User: The target is the Activator of Hsp90 ATPase homologue 1/2-like C-terminal domain-containing protein from Actinomycetes.

Target sequence: MAAPDREYTITVVLDAPRETVFRAWTDPESFTQWFGPRGFTTPLPTTSLDVRPGGAWSAVLVSPDGAKAPLGGVYHEVAAPERLVFTTGDPGNTEGAPASVAAVTLDDLGDGRTEMRFHQAGYNTDEAHAEAAKAGWLQFFDRLAEHVAAS

Starting minibinder: RRYTEEDRREFLRKVFRVIREEFGEEMEARFFKAFLRVLLADPELQELIGRAPRAPPEEYDEVVDEFVDALERRTDLPPEVLERLRRRLKELR

Modelled complex:
């Protein structure tokens, strides 16, 4: 695989076991509770997660007035409860092929918490898109943290 | 947390409704795509969205101006769309 144009890693500690965090990424009923920017929804009926190598995932972000922005990609690796690798488009770019590969690695900290390392490698993207994608994921991970702590 | 998810949804509903009502669903879709890019890149935009529904009347117009100015700087949306949005949001305070 060619070297990515841009890449970054986000590390967060989540107050939940790995199995709970993994379900938040892979179970549509959990995924739809946290995914997306604050103020928007990701409705369950339009979310499809075929969580297996080669399986497709898709979801639709919906504004409070009903405007829709679809997202999706393909899973590359699935190793429950510790690792998930998938393709994704940039937030706000729903017309092209997935522009990046995301890798989620979950480490058990031994005290009921999980260290999540999120690595994103962007292909055929520029600095502005990479900065927006990183900022977007950071916002989503605040919601993820809230979601899994309440679960 | 200073602002609730419902506060954000209230303001965003007004924004998207204005665009749809004034310019139609096609412009609303263009707006959403452009808006998401800015929203994700600019954490201060989320702050404005949360602050607007609770702003006192003296402050509200300034929050709307800051919000629309940010869109103007960061998107290629038509100026007439952004100026109508500015006017209508101030009318709906």
């Amino acid at each position: 695989m060619a070297a990515p144009d841009r890449e970054y890693t986000i590390t967060v500690v989540l107050d939940a076991p790995r199995e709970t965090v993994f379900r938040a990424w892979t179970d549509p009923e959990s995924f739809t509770q946290w995914f997306g920017p604050r103020g928007f929804t990701t409705p369950l009926p339009t979310t499809s997660l075929d969580v297996r190598p080669g399986g497709a995932w898709s979801a639709v972000l919906v504004s409070p007035d009903g405007a829709k922005a679809p997202l999706g990609g393909v899973y590359h690796e699935v190793a429950a409860p510790e690792r998930l690798v998938f393709t994704t488009g940039d937030p706000g770019n729903t017309e092209g092929a997935p522009a990046s590969v995301a890798a989620v690695t979950l480490d058990d900290l031994g005290d009921g918490r999980t260290e999540m390392r999120f690595h994103q490698a962007g292909y055929n993207t520029d600095e502005a898109h990479a900065e927006a994608a990183k900022a977007g994921w950071l916002q989503f991970f605040d919601r993820l943290a809230e979601h899994v702590a309440a679960s | 947390r200073r602002y609730t998810e419902e506060d954000r949804r209230e303001f965003l509903r007004k924004v998207f409704r204005v665009i749809r009502e004034e310019f139609g669903e096609e412009m609303e879709a263009r707006f959403f795509k452009a808006f998401l890019r800015v929203l994700l890149a600019d954490p201060e935009l989320q702050e404005l969205i949360g602050r607007a529904p609770r702003a006192p009347p003296e402050e509200y117009d300034e929050v709307v101006d800051e919000f629309v100015d940010a869109l103007e700087r960061r998107t290629d949306l038509p100026p007439e769309v952004l100026e109508r949005l500015r006017r209508r949001l101030k009318e709906l305070r």

Reply: All structures and outcomes here are model predictions, untested by experiment.

User: The first trial pairs R8K with F32Y. What happens?

Reply: Binder Arg8 rests against target Arg38, and binder Phe32 against target Phe40, Leu61 to Ser63 and Ala67 to Ala69. The pair is predicted to destabilize the complex greatly, leaving no reliable pose. Tyrosine's hydroxyl may suit that largely nonpolar patch poorly, but either replacement could be responsible.

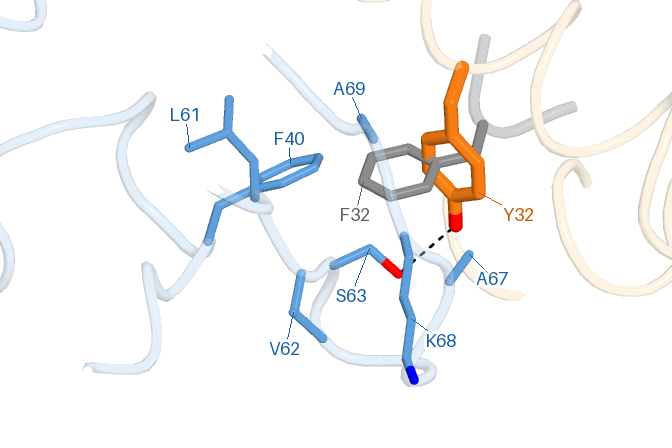
F32Y beside target Phe40, Leu61 and Ala67, with the old side chain gray, the new one orange and the target's residues blue. Here and below, any dashes link polar atoms that lie close in one sampled model; the discussion ignores those that don't recur across predictions.

User: What about P56G?

Reply: Binder Pro56 sits in a loop, without steady target contact. The variant is less likely to bind, by the model. Binder Arg13 gains a hydrogen bond to target Pro64's backbone, but binder Leu12, Leu39 and Leu40 each lose some packing. Glycine may loosen a loop that supports the fold.

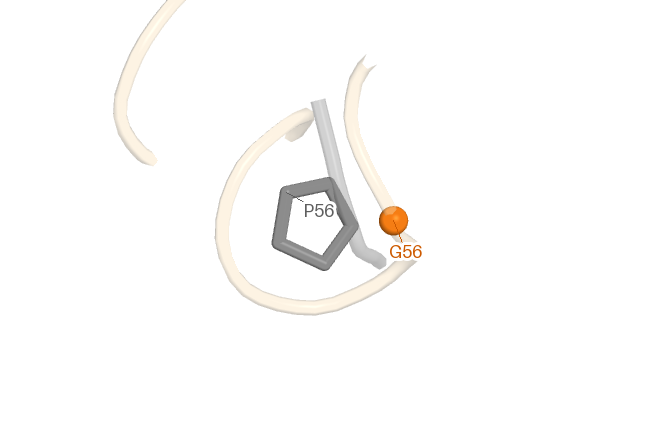
P56G, with no target residue close enough to draw.

User: And L36K?

Reply: Leu36, in the binder's second helix, touches target Phe40 and Gly92. Lysine is predicted to be strongly destabilizing, and no dependable pose emerges. Burying a charge in this nonpolar spot is probably costly.

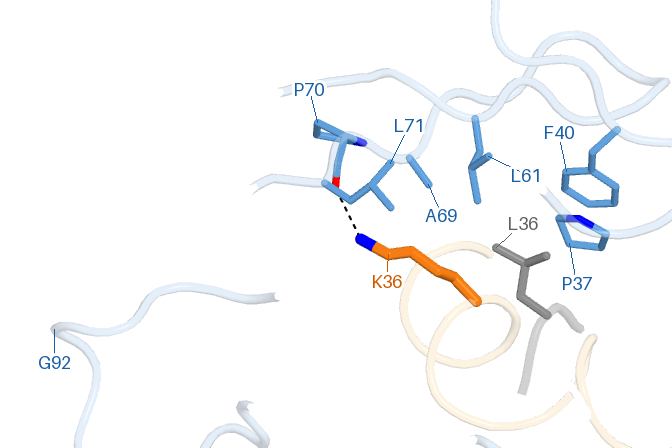
L36K near target Phe40, Leu61 and Gly92.

User: What does L36W do there?

Reply: It replaces the same leucine against target Phe40 and Gly92. By the model, binding becomes far less likely, again with no trustworthy pose. With lysine, this suggests the site needs a side chain both nonpolar and modest in size.

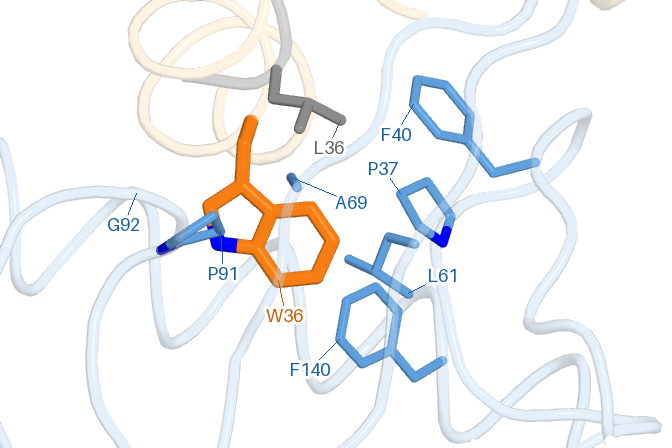
L36W near target Phe40, Pro91 and Gly92.

User: How does L39M fare?

Reply: Binder Leu39 lies against target Pro37 and Phe40. Methionine is predicted to destabilize the complex severely, with no convincing placement. Both residues are hydrophobic, so leucine's branched shape may be what fits.

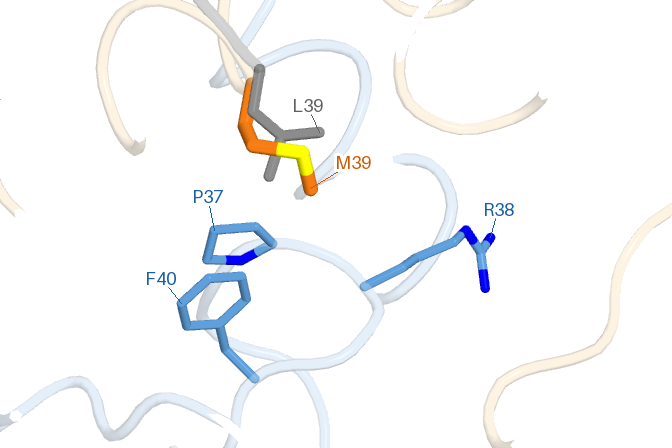
L39M beside target Pro37, Arg38 and Phe40.

User: What about E5Q with F35K?

Reply: Binder Glu5 leans on target Arg38 and hydrogen-bonds to target Gly39's backbone, while binder Phe35 touches target Phe40. The model makes this variant much less likely to bind and cannot place it reliably. Losing an acid beside arginine could hurt, as could putting lysine against an aromatic ring; their effects cannot be separated.

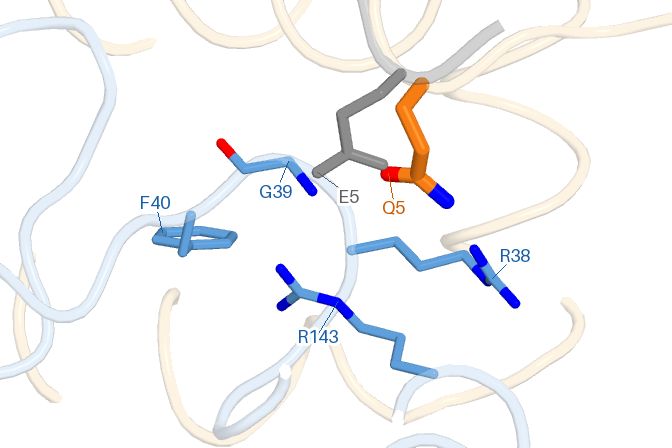
E5Q laid onto the earlier design's pose, near target Arg38 and Gly39.

User: And R1L with F16D?

Reply: Binder Arg1 sits near the likewise positive target Arg38. Phe16, in the binder's first helix, contacts target Phe40, Ser63, Asp65 and Ala67. A large destabilization is predicted, with no credible pose. Trading a packed ring for an acid near target Asp65 is a plausible cause, though R1L may contribute.

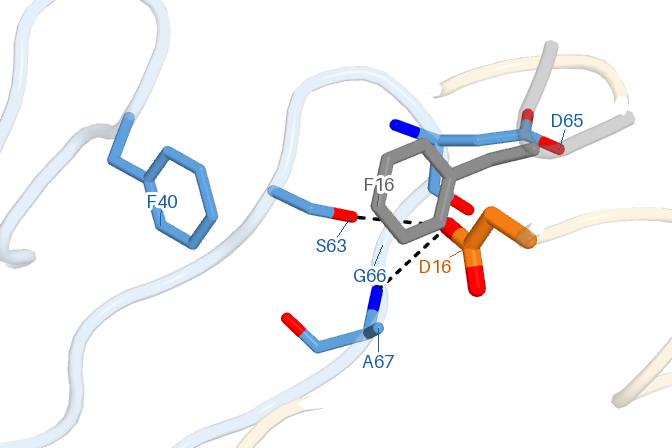
F16D among target Phe40, Ser63, Asp65 and Ala67.

User: What follows from R17D with A70M?

Reply: Binder Arg17 forms a salt bridge with target Asp65; Ala70, in the binder's fourth helix, has no lasting target contact. Together the replacements are predicted to stabilize the complex, and this design becomes the template. Binder Asp17 now sits near the negative target Asp65, binder Arg8 nears the positive target Arg38, and binder Met70 stays off the interface. These contacts don't explain the gain, and neither replacement can be credited alone.

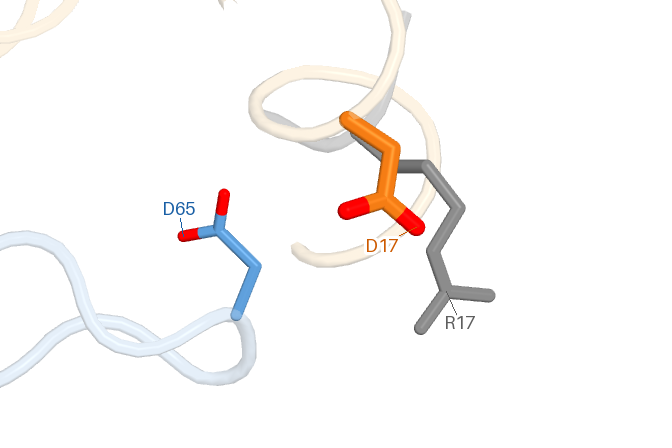
R17D beside target Asp65.

User: What does T75S do?

Reply: Binder Thr75 is a loop residue with no consistent target contact. Predicted stability is essentially unchanged, so the template stays. Serine also stays clear of the target, and binder Lys33 loses a seemingly dispensable contact with target Gly92.

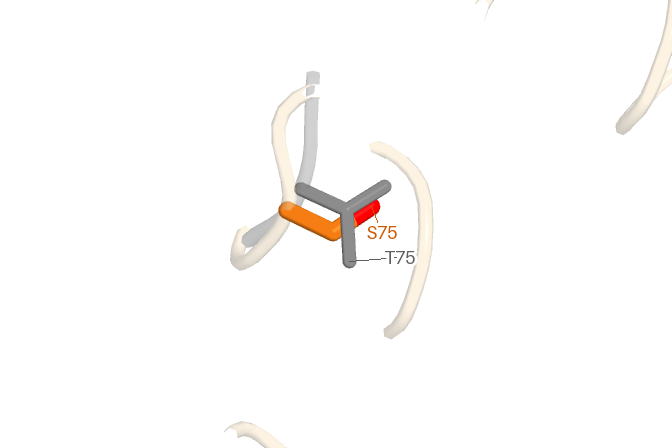
T75S, with no target residue within drawing range.

User: And Q46E?

Reply: Gln46, in the binder's third helix, hydrogen-bonds to target Arg38's backbone and target Gln139, also resting against the latter. Glutamate leaves the design far less likely to bind, by the model, and without a reliable pose. It keeps glutamine's shape but cannot ordinarily donate hydrogen bonds, which this site probably requires.

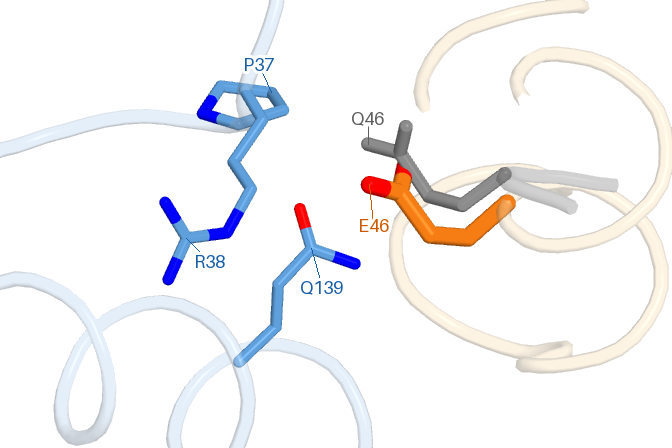
Q46E near target Pro37, Arg38 and Gln139.

User: What about R1S?

Reply: In the current template, binder Arg1 makes no steady target contact. Serine is predicted to stabilize the complex and is carried into the template. It makes no steady contact either, but binder Arg20 now lies against target Asp65. The contacts give no direct explanation for the gain.

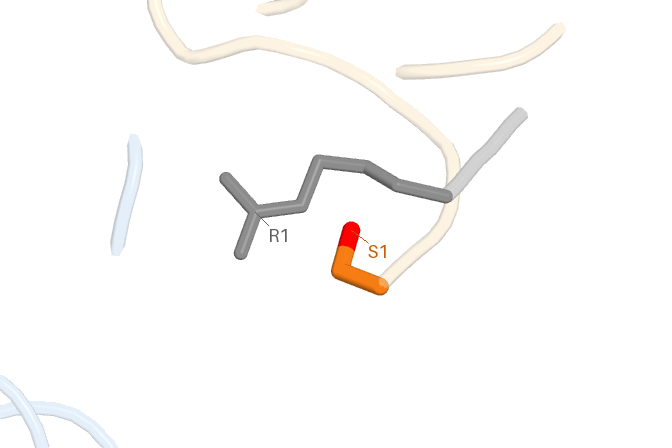
R1S, with the old binder laid onto the new pose and no target residue close enough to draw.

User: How does F32H fare?

Reply: Binder Phe32 now covers target Phe40, Leu61, Ser63 and Ala67 to Ala69. Histidine makes binding much less likely, by the model, and no dependable pose remains. Like the tyrosine in the first trial, it adds polarity, suggesting that this patch prefers a wholly nonpolar ring.

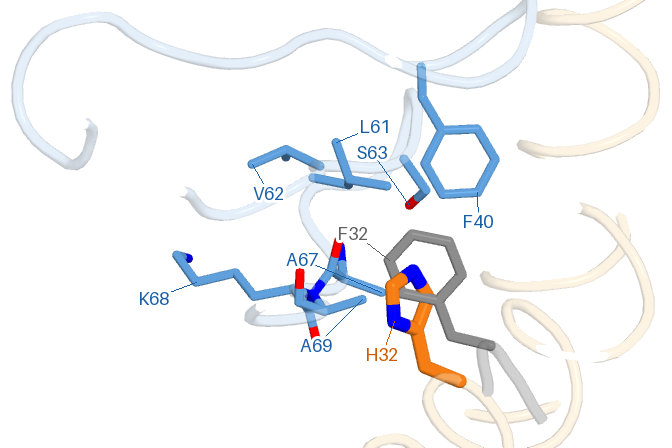
F32H among target Phe40, Leu61, Ser63 and Ala67 to Ala69.

User: And R8E?

Reply: Binder Arg8 lies against target Arg38 despite their shared charge. Reversing that charge is predicted to destabilize the complex greatly. Glutamate hardly reaches the target arginine. Binder Leu36 gains contact with target Pro91, but binder Leu39 and Gln46 lose hydrogen bonds, and binder Leu40 leaves target Pro37. Arginine's reach and flat end may matter more than its charge, which also fits the earlier variant containing lysine.

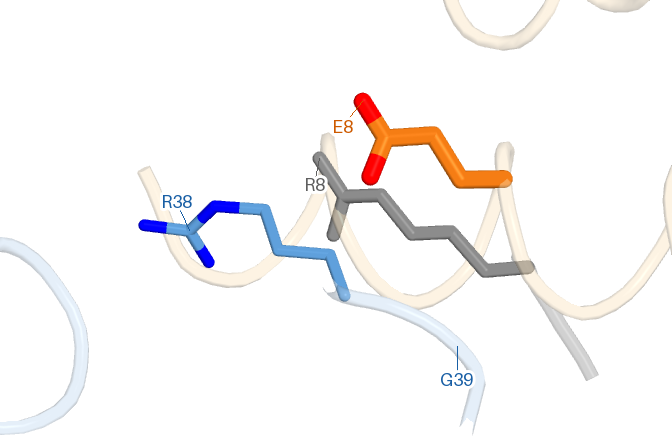
R8E near target Arg38 and Gly39.

User: What does E28M do?

Reply: Binder Glu28 touches target Ala67, close to the similarly charged target Asp65. The model finds methionine far less likely to support binding. It only grazes target Asp65. Binder Leu36 and Gln46 gain some packing, but binder Phe16 loses target Phe40 and Ala67, and binder Arg20 stops resting on target Asp65. Glutamate may help position those neighbors.

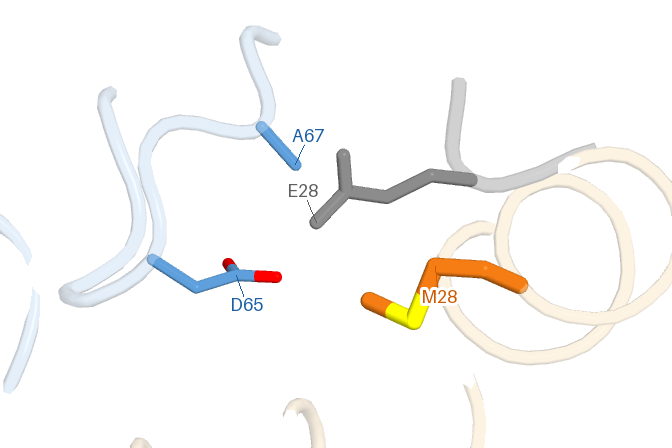
E28M near target Asp65 and Ala67.

User: What about D42N?

Reply: Binder Asp42, in the loop after the second helix, has no steady target contact. With asparagine the design is more likely to bind, by the model, and becomes the template. No new contact appears to explain why.

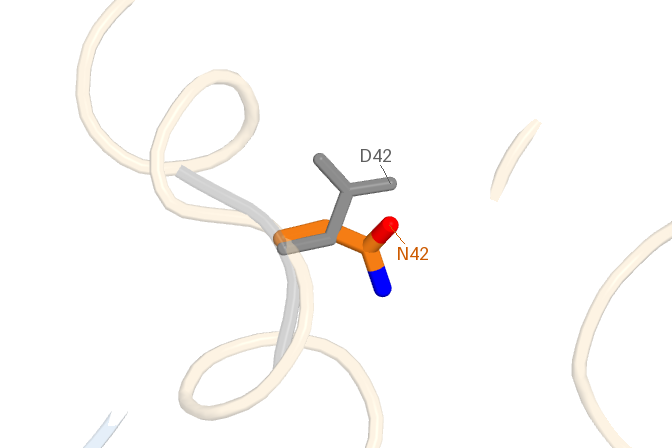
D42N, with no target residue near enough to show.

User: And F16M?

Reply: Binder Phe16 still spans target Phe40, Ser63, Asp65 and Ala67. Methionine is predicted to be heavily destabilizing. It keeps only the Asp65 contact, while binder Arg20, Glu28 and Phe32 each lose packing. A flexible chain probably cannot fill the ring's space.

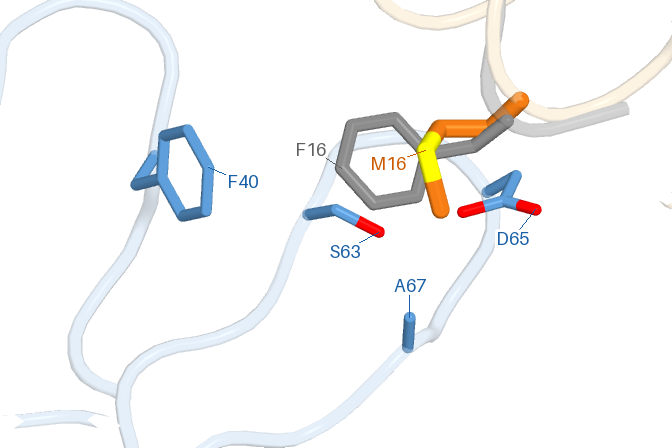
F16M among target Phe40, Ser63, Asp65 and Ala67.

User: What does F16Y do?

Reply: It adds a hydroxyl to that ring, which meets target Phe40, Ser63, Asp65 and Ala67. Binding becomes far less likely, by the model. Tyrosine keeps only the Ser63 and Asp65 contacts. Binder Glu5 gains a salt bridge with target Arg38, but binder Phe32 and Leu36 leave target Leu61, and binder Arg20 no longer rests on target Asp65. Taken with aspartate and methionine, this suggests that both phenylalanine's shape and its nonpolar character matter.

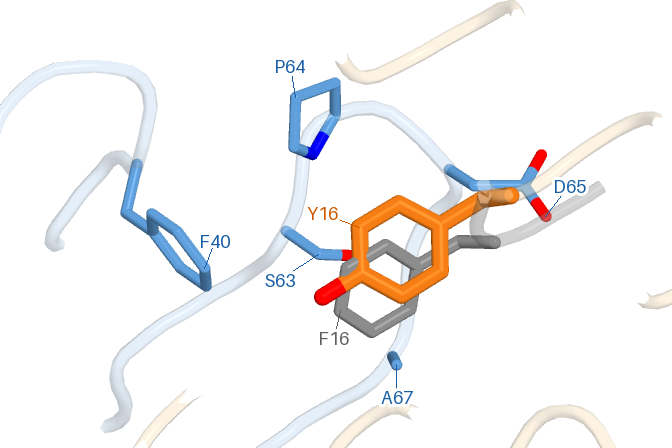
F16Y among target Phe40, Ser63, Asp65 and Ala67.

User: Which design is best overall, and what does this target want?

Reply: The best carries R1S, R17D, D42N and A70M. By the model, it is far more likely to bind than the starting design.

Final sequence: SRYTEEDRREFLRKVFDVIREEFGEEMEARFFKAFLRVLLANPELQELIGRAPRAPPEEYDEVVDEFVDMLERRTDLPPEVLERLRRRLKELR

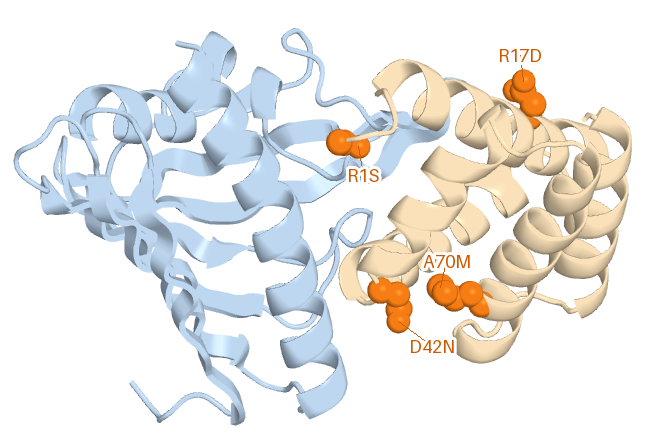
The whole final complex, with the target pale blue, the binder pale orange and the side chains that differ from the start as orange spheres.

The predictions favor a closely fitted nonpolar surface around target Phe40, Leu61 and Pro37: phenylalanine at binder positions 16 and 32, and leucine at 36 and 39. Binder Leu12, Phe35 and Leu40 extend that surface, though none is tested alone.

Around it, they favor keeping binder Arg8 against target Arg38, binder Gln46 hydrogen-bonded to that arginine's backbone, and binder Glu28 by target Ala67. In the best design, binder Glu5 also bonds to target Gly39's backbone, and binder Arg20 forms the salt bridge with target Asp65.

The predicted gains come from changes outside the nonpolar core. What the predictions disfavor is adding charge, polarity or bulk to that core, swapping its residues for methionine, putting glycine at binder position 56, and removing like-charge pairs on the basis of charge alone.